Mutations in a minibinder against a peptidyl-prolyl cis-trans isomerase

The target was a peptidyl-prolyl cis-trans isomerase: MATTTPSGLQIDDVQTGSGAEAKAGRSVQVHYTGWLHDPKAPNGRGQKFDSSKDRNDPFEFSLGAGMVIRGWDEGVQGMKEGGVRVLTIPAELGYGARGAGGVIPPNATLVFEVELLKA

The starting design was a minibinder of 70 residues: MSKEEAERKIKEIISRYVKKEISPEEMMKLIREVIRKYGLTRKEAEDMIMKGFDEAGSGTPLPMLYAILQ

The site on the target included the aromatic residues Tyr32, Phe59, Trp72, Tyr95 and Phe112, a loop from Gly66 to Ile69, and another loop carrying Arg98. Every structure here was modeled, and every statement about binding is a prediction computed from those models, not a measurement. Each mutant was compared with the template, meaning the best design up to that point.

The first mutant combined T60Q and Y66H. The binder's Thr60, in a loop, had grazed the target's Asp50 and Arg55, while Tyr66, in helix 4, lay against Ile69 and Tyr95. Predicted binding was reduced. The mutant could not be placed reliably on the target, so its contacts offered no explanation.

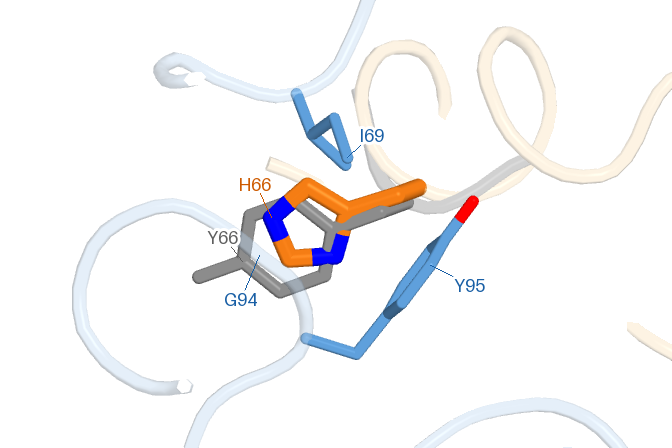
Y66H, with the old side chain in gray, the new one in orange, and target residues Ile69, Gly94 and Tyr95 in blue. The close-ups each come from a single predicted structure, whose polar contacts are dashed; the text goes by what most predictions agree on, which may be fewer bonds.

Next came R42N, L62D and M64W. Arg42 had rested on the target's Arg98, Leu62 on Phe49, Asp50 and Val103, and Met64 on Phe59. Predicted binding was much weaker, and no dependable arrangement emerged. Placing an aspartate beside the target's acidic Asp50 may have been costly, although this mutation was not tested alone.

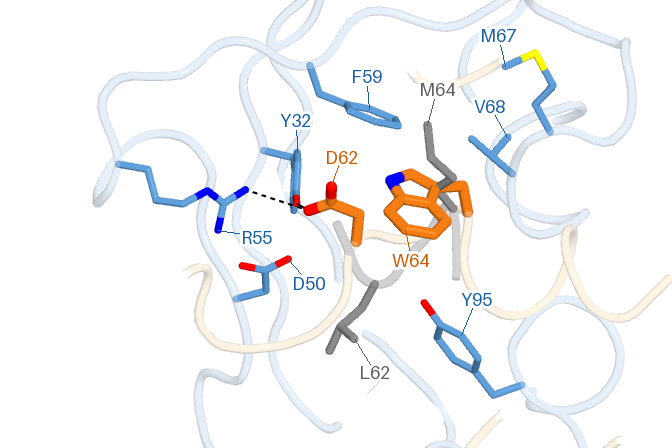
L62D and M64W near target residues Asp50, Phe59 and Tyr95.

Another mutant carried P24R, E46A and Y66L. Pro24 had touched the target's Met67, Glu46 had hydrogen-bonded to the backbone of Gly101, and Tyr66 had met Ile69 and Tyr95. The combination was expected to hurt binding badly. Its position on the target was uncertain, leaving the cause open.

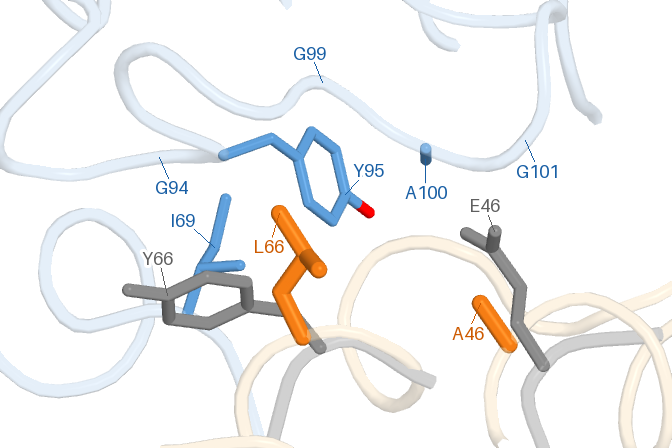
Y66L and E46A with target residues Ile69, Tyr95, Ala100 and Gly101.

R42P and A67G followed. Arg42, in helix 3, had sat close to the target's Arg98, and Ala67, in helix 4, against Met67 and Val68. Predicted binding improved, and this became the template. Pro42 still touched Arg98, while Gly67 only brushed its neighboring target loop. Removing repulsion between the arginines and giving that loop room could both have contributed.

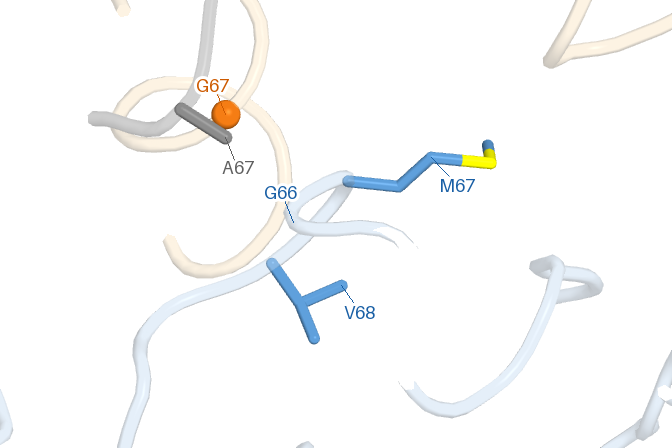
A67G beside target residues Gly66, Met67 and Val68.

L62V, M64R and Y66L all fell in helix 4. Leu62 had contacted the target's Phe49 and Asp50, Met64 its Phe59, and Tyr66 its Ile69 and Tyr95. Predicted binding was sharply reduced. Those contacts survived, and Arg64 added a hydrogen bond to the target's Glu60 backbone, though the binder's Met50 left Gly101. The contacts did not readily explain the drop; perhaps a charge beside Phe59 was unfavorable.

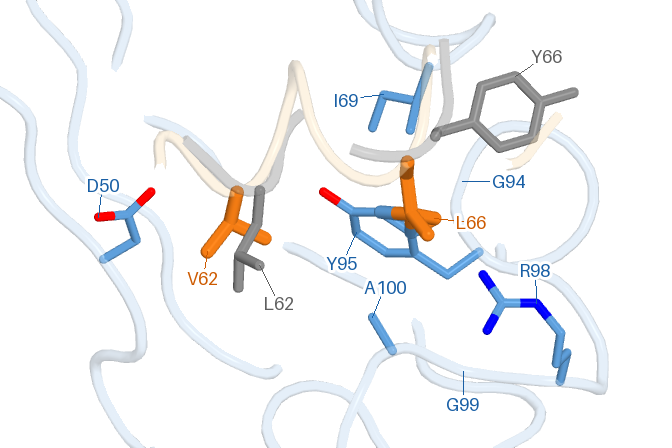
L62V and Y66L with target residues Asp50, Ile69 and Tyr95.

L62V was then made alone. Besides touching the target's Phe49 and Asp50, Leu62 had hydrogen-bonded through its backbone to Asp50 and Tyr95. Predicted binding was essentially unchanged, and the template kept leucine. Valine preserved these interactions and also reached Val103 and Ile104. That tolerance suggested the preceding loss involved M64R, Y66L or both.

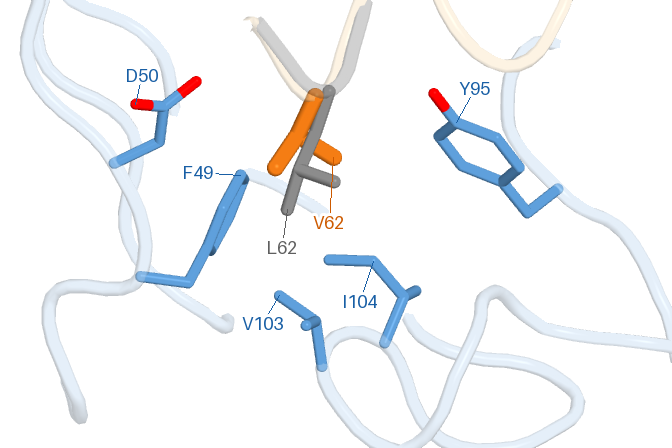
L62V among target residues Phe49, Asp50, Tyr95, Val103 and Ile104.

The next mutant brought together P24L, K43D and Y66A. In the template, Pro24 of helix 2 touched the target's Glu60, Lys43 of helix 3 had no stable partner, and Tyr66 lay on Ile69 and Tyr95. Predicted binding was stronger, and all three were carried forward. Leu24 settled against Phe59, Phe61 and Met67, and Ala66 still met Tyr95. The target's Arg98 now formed salt bridges with Asp43 and Glu46 and a hydrogen bond with the Pro42 backbone. Hydrophobic packing and complementary charge were both plausible reasons, but their shares could not be separated.

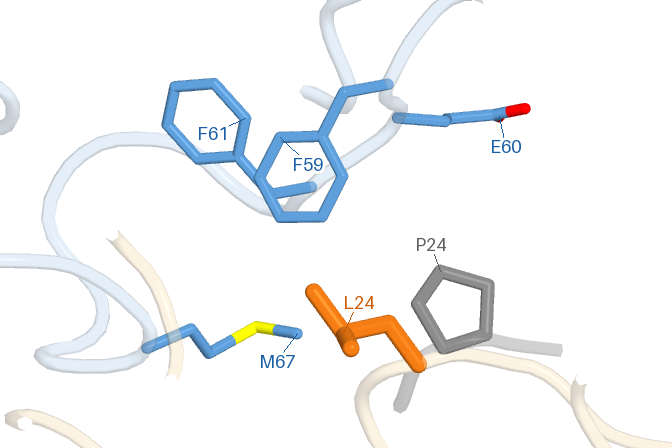
P24L with target residues Phe59, Glu60, Phe61 and Met67.

L24V and E46L came next. Leu24 had spanned the target's Phe59, Phe61 and Met67, while Glu46 had paired with Arg98 and bonded to the Gly101 backbone. Predicted binding became far weaker. Val24 fell short of Phe61, Leu46 made neither polar interaction, and Pro42 lost its hydrogen bond to Arg98. Either mutation could have been responsible.

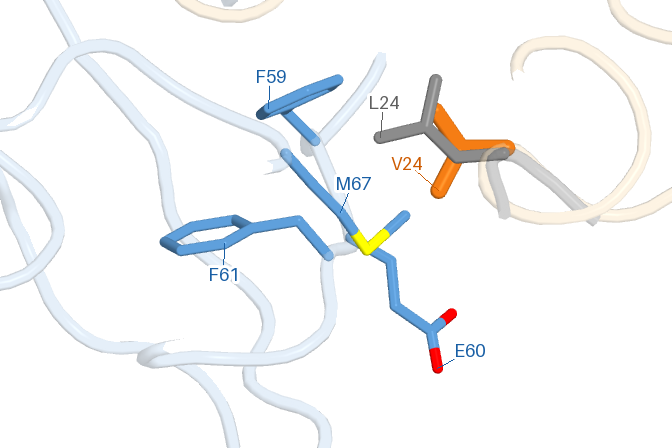
L24V beside target residues Phe59, Phe61 and Met67.

D43Q and M64V changed an aspartate paired with the target's Arg98 and a methionine resting on its Phe59. Together they greatly reduced predicted binding. Gln43 hydrogen-bonded to Arg98, and Val64 still touched Phe59. The missing charge may have mattered, as may valine's lower preference for helices.

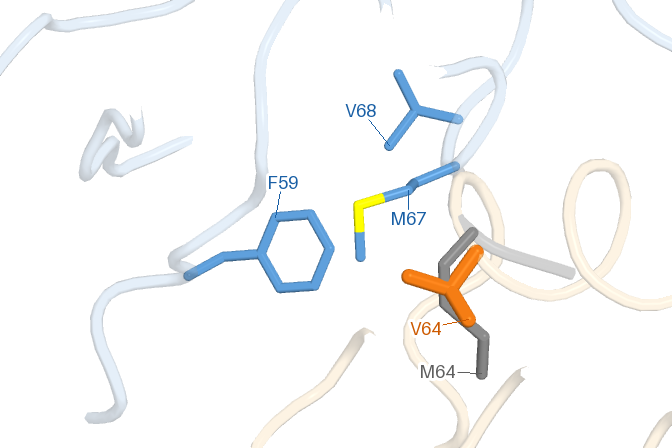
M64V near target residues Phe59, Met67 and Val68.

E46Y was a single mutation in helix 3, where glutamate had engaged the target's Arg98, Ala100 and Gly101. It was expected to hurt binding severely. Tyrosine kept the packing and the hydrogen bond to Gly101, but could not form the salt bridge. This pointed to the negative charge as the important feature, though the added bulk might also have cost something.

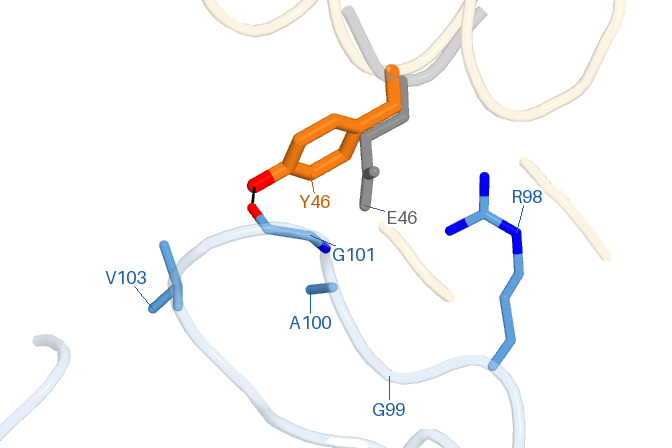
E46Y along the target loop containing Arg98, Ala100 and Gly101.

M28Q was a single mutation in helix 2, where methionine had leaned on the target's Met67. Predicted binding was improved, and Gln28 joined the template. It kept that contact and added a hydrogen bond to the Met67 backbone. Glutamine probably suited the spot because it is long enough to pack and ends in an amide that can satisfy a loop's backbone.

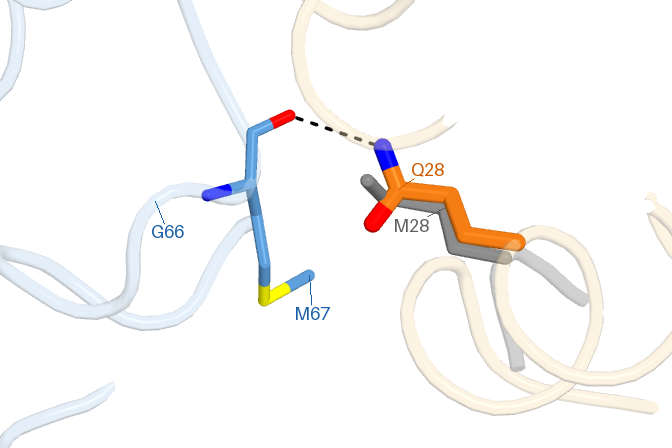
M28Q next to target residues Gly66 and Met67.

Then came E46Q, M50G and P61F. Glu46 had paired with the target's Arg98, Met50 had touched Gly101, and the loop residue Pro61 had lain on Arg55 and Phe59. The result was much weaker predicted binding. Phe61 additionally reached Tyr32 and Asp57, but Gly50 made no lasting contact, and Arg98 lost its salt bridges to positions 43 and 46. Lost charge pairing was again a likely contributor, and glycine may have loosened helix 3.

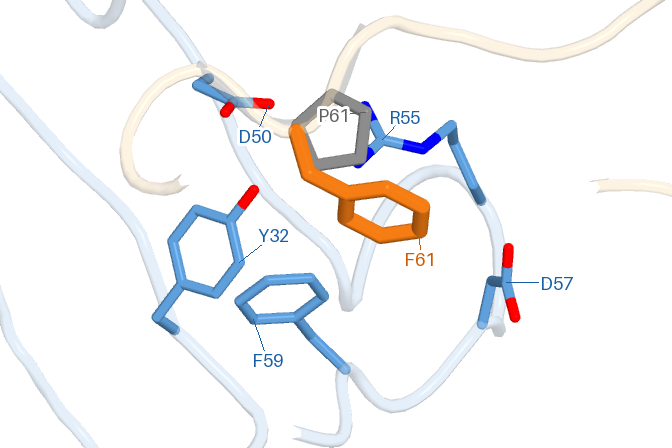
P61F among target residues Tyr32, Arg55, Asp57 and Phe59.

D43T and A66F replaced the aspartate facing the target's Arg98 and an alanine that now touched Ile69. Predicted binding was reduced by a wide margin. Thr43 had no consistent partner, while Phe66 met Val68, Ile69 and Arg70. The extra packing may have failed to offset the lost salt bridge, or the ring itself may have crowded the loop.

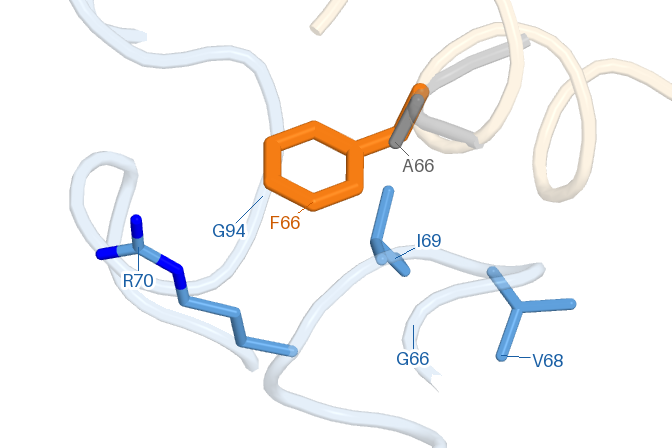
A66F with target residues Val68, Ile69 and Arg70.

E33K, P42F and G67A were tried together. Glu33, in helix 2, had no regular target contact, the Pro42 backbone had bonded to the target's Arg98, and Gly67 had skimmed Gly66 and Met67. Predicted binding was weaker. Phe42 lay against Arg98 without the hydrogen bond, Glu46 lost its salt bridge, and Ala67 pressed on Met67 and Val68. Disturbance at either target loop could have accounted for this.

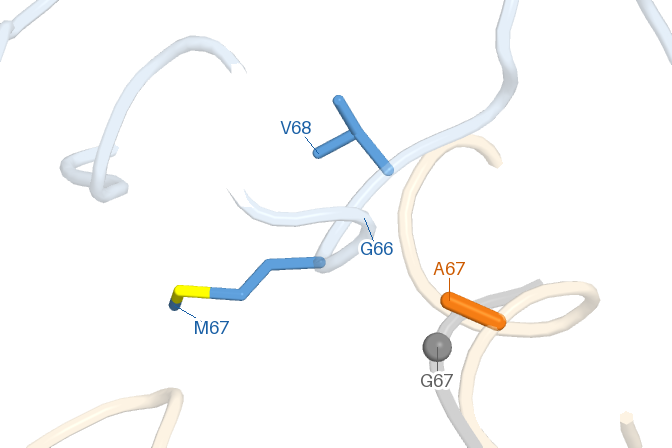
G67A near target residues Gly66, Met67 and Val68.

G67A on its own added a methyl group where glycine had lightly touched the target's Gly66 and Met67. The mutation was expected to hurt binding. Ala67 rested on Met67, the binder's Ala66 switched from Ile69 to Tyr95, and Pro61 lost contact with Arg55. Even this small side chain seemed to shift how helix 4 sat, consistent with A67G having helped earlier.

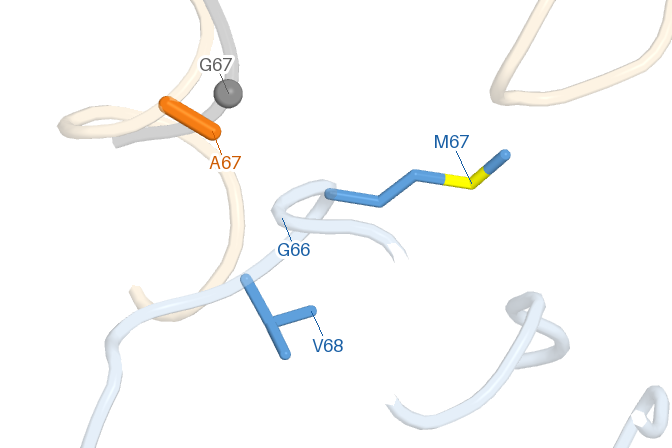
G67A beside the target loop from Gly66 to Val68.

A further mutant combined L24M, P63N and G67A. Leu24 had covered the target's Phe59, Phe61 and Met67, and Gly67 had grazed Gly66 and Met67. Pro63 had nestled among Tyr32, Trp72 and Phe112, its backbone bonded to that of Ile69. Predicted binding was greatly reduced. Met24 kept its partners and Ala67 met Met67 and Val68, but Asn63 lost Tyr32, Phe112 and the Ile69 bond, bonding to Tyr95 instead. Leu62 also stopped packing against Phe49 and Asp50. A polar side chain probably suited this aromatic pocket poorly, though P63N was never isolated.

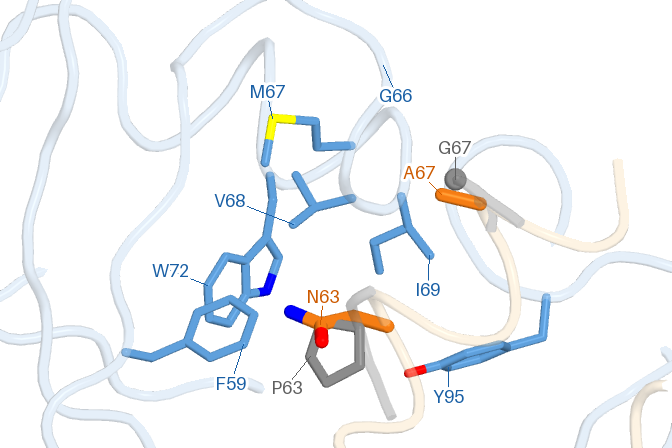
P63N and G67A with target residues Phe59, Met67, Ile69, Trp72 and Tyr95.

The best design overall carried P24L, M28Q, R42P, K43D, Y66A and A67G. Its interface was modeled with confidence, and its predicted binding was far stronger than at the start.

Its sequence was: MSKEEAERKIKEIISRYVKKEISLEEMQKLIREVIRKYGLTPDEAEDMIMKGFDEAGSGTPLPMLAGILQ

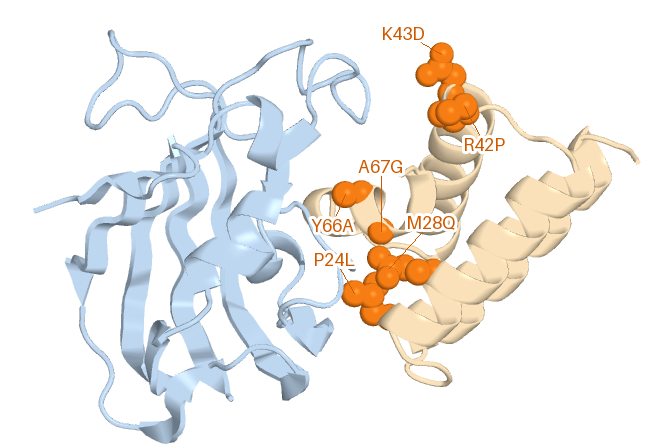
The whole final complex, with the target in pale blue, the binder in pale orange, and side chains that differ from the start as orange spheres.

For this target, the predictions favored a nonpolar center on the binder: Pro63 in the aromatic pocket, leucine or valine at 62, and Pro61, Met64 and Leu24 around the target's Phe59. Opposite the target's Arg98 they favored acids at 43 and 46, with proline at 42. Beside the target's Met67 loop they favored a hydrogen-bonding glutamine at 28, glycine at 67 and, less certainly, alanine at 66.

Single mutations supported Gln28, Glu46, Gly67 and the tolerance at 62, while the other preferences rested on combined changes. The predictions argued against removing the acids facing Arg98 or adding even a methyl group at 67 and, more tentatively, against putting charged or polar side chains at positions 62 to 64.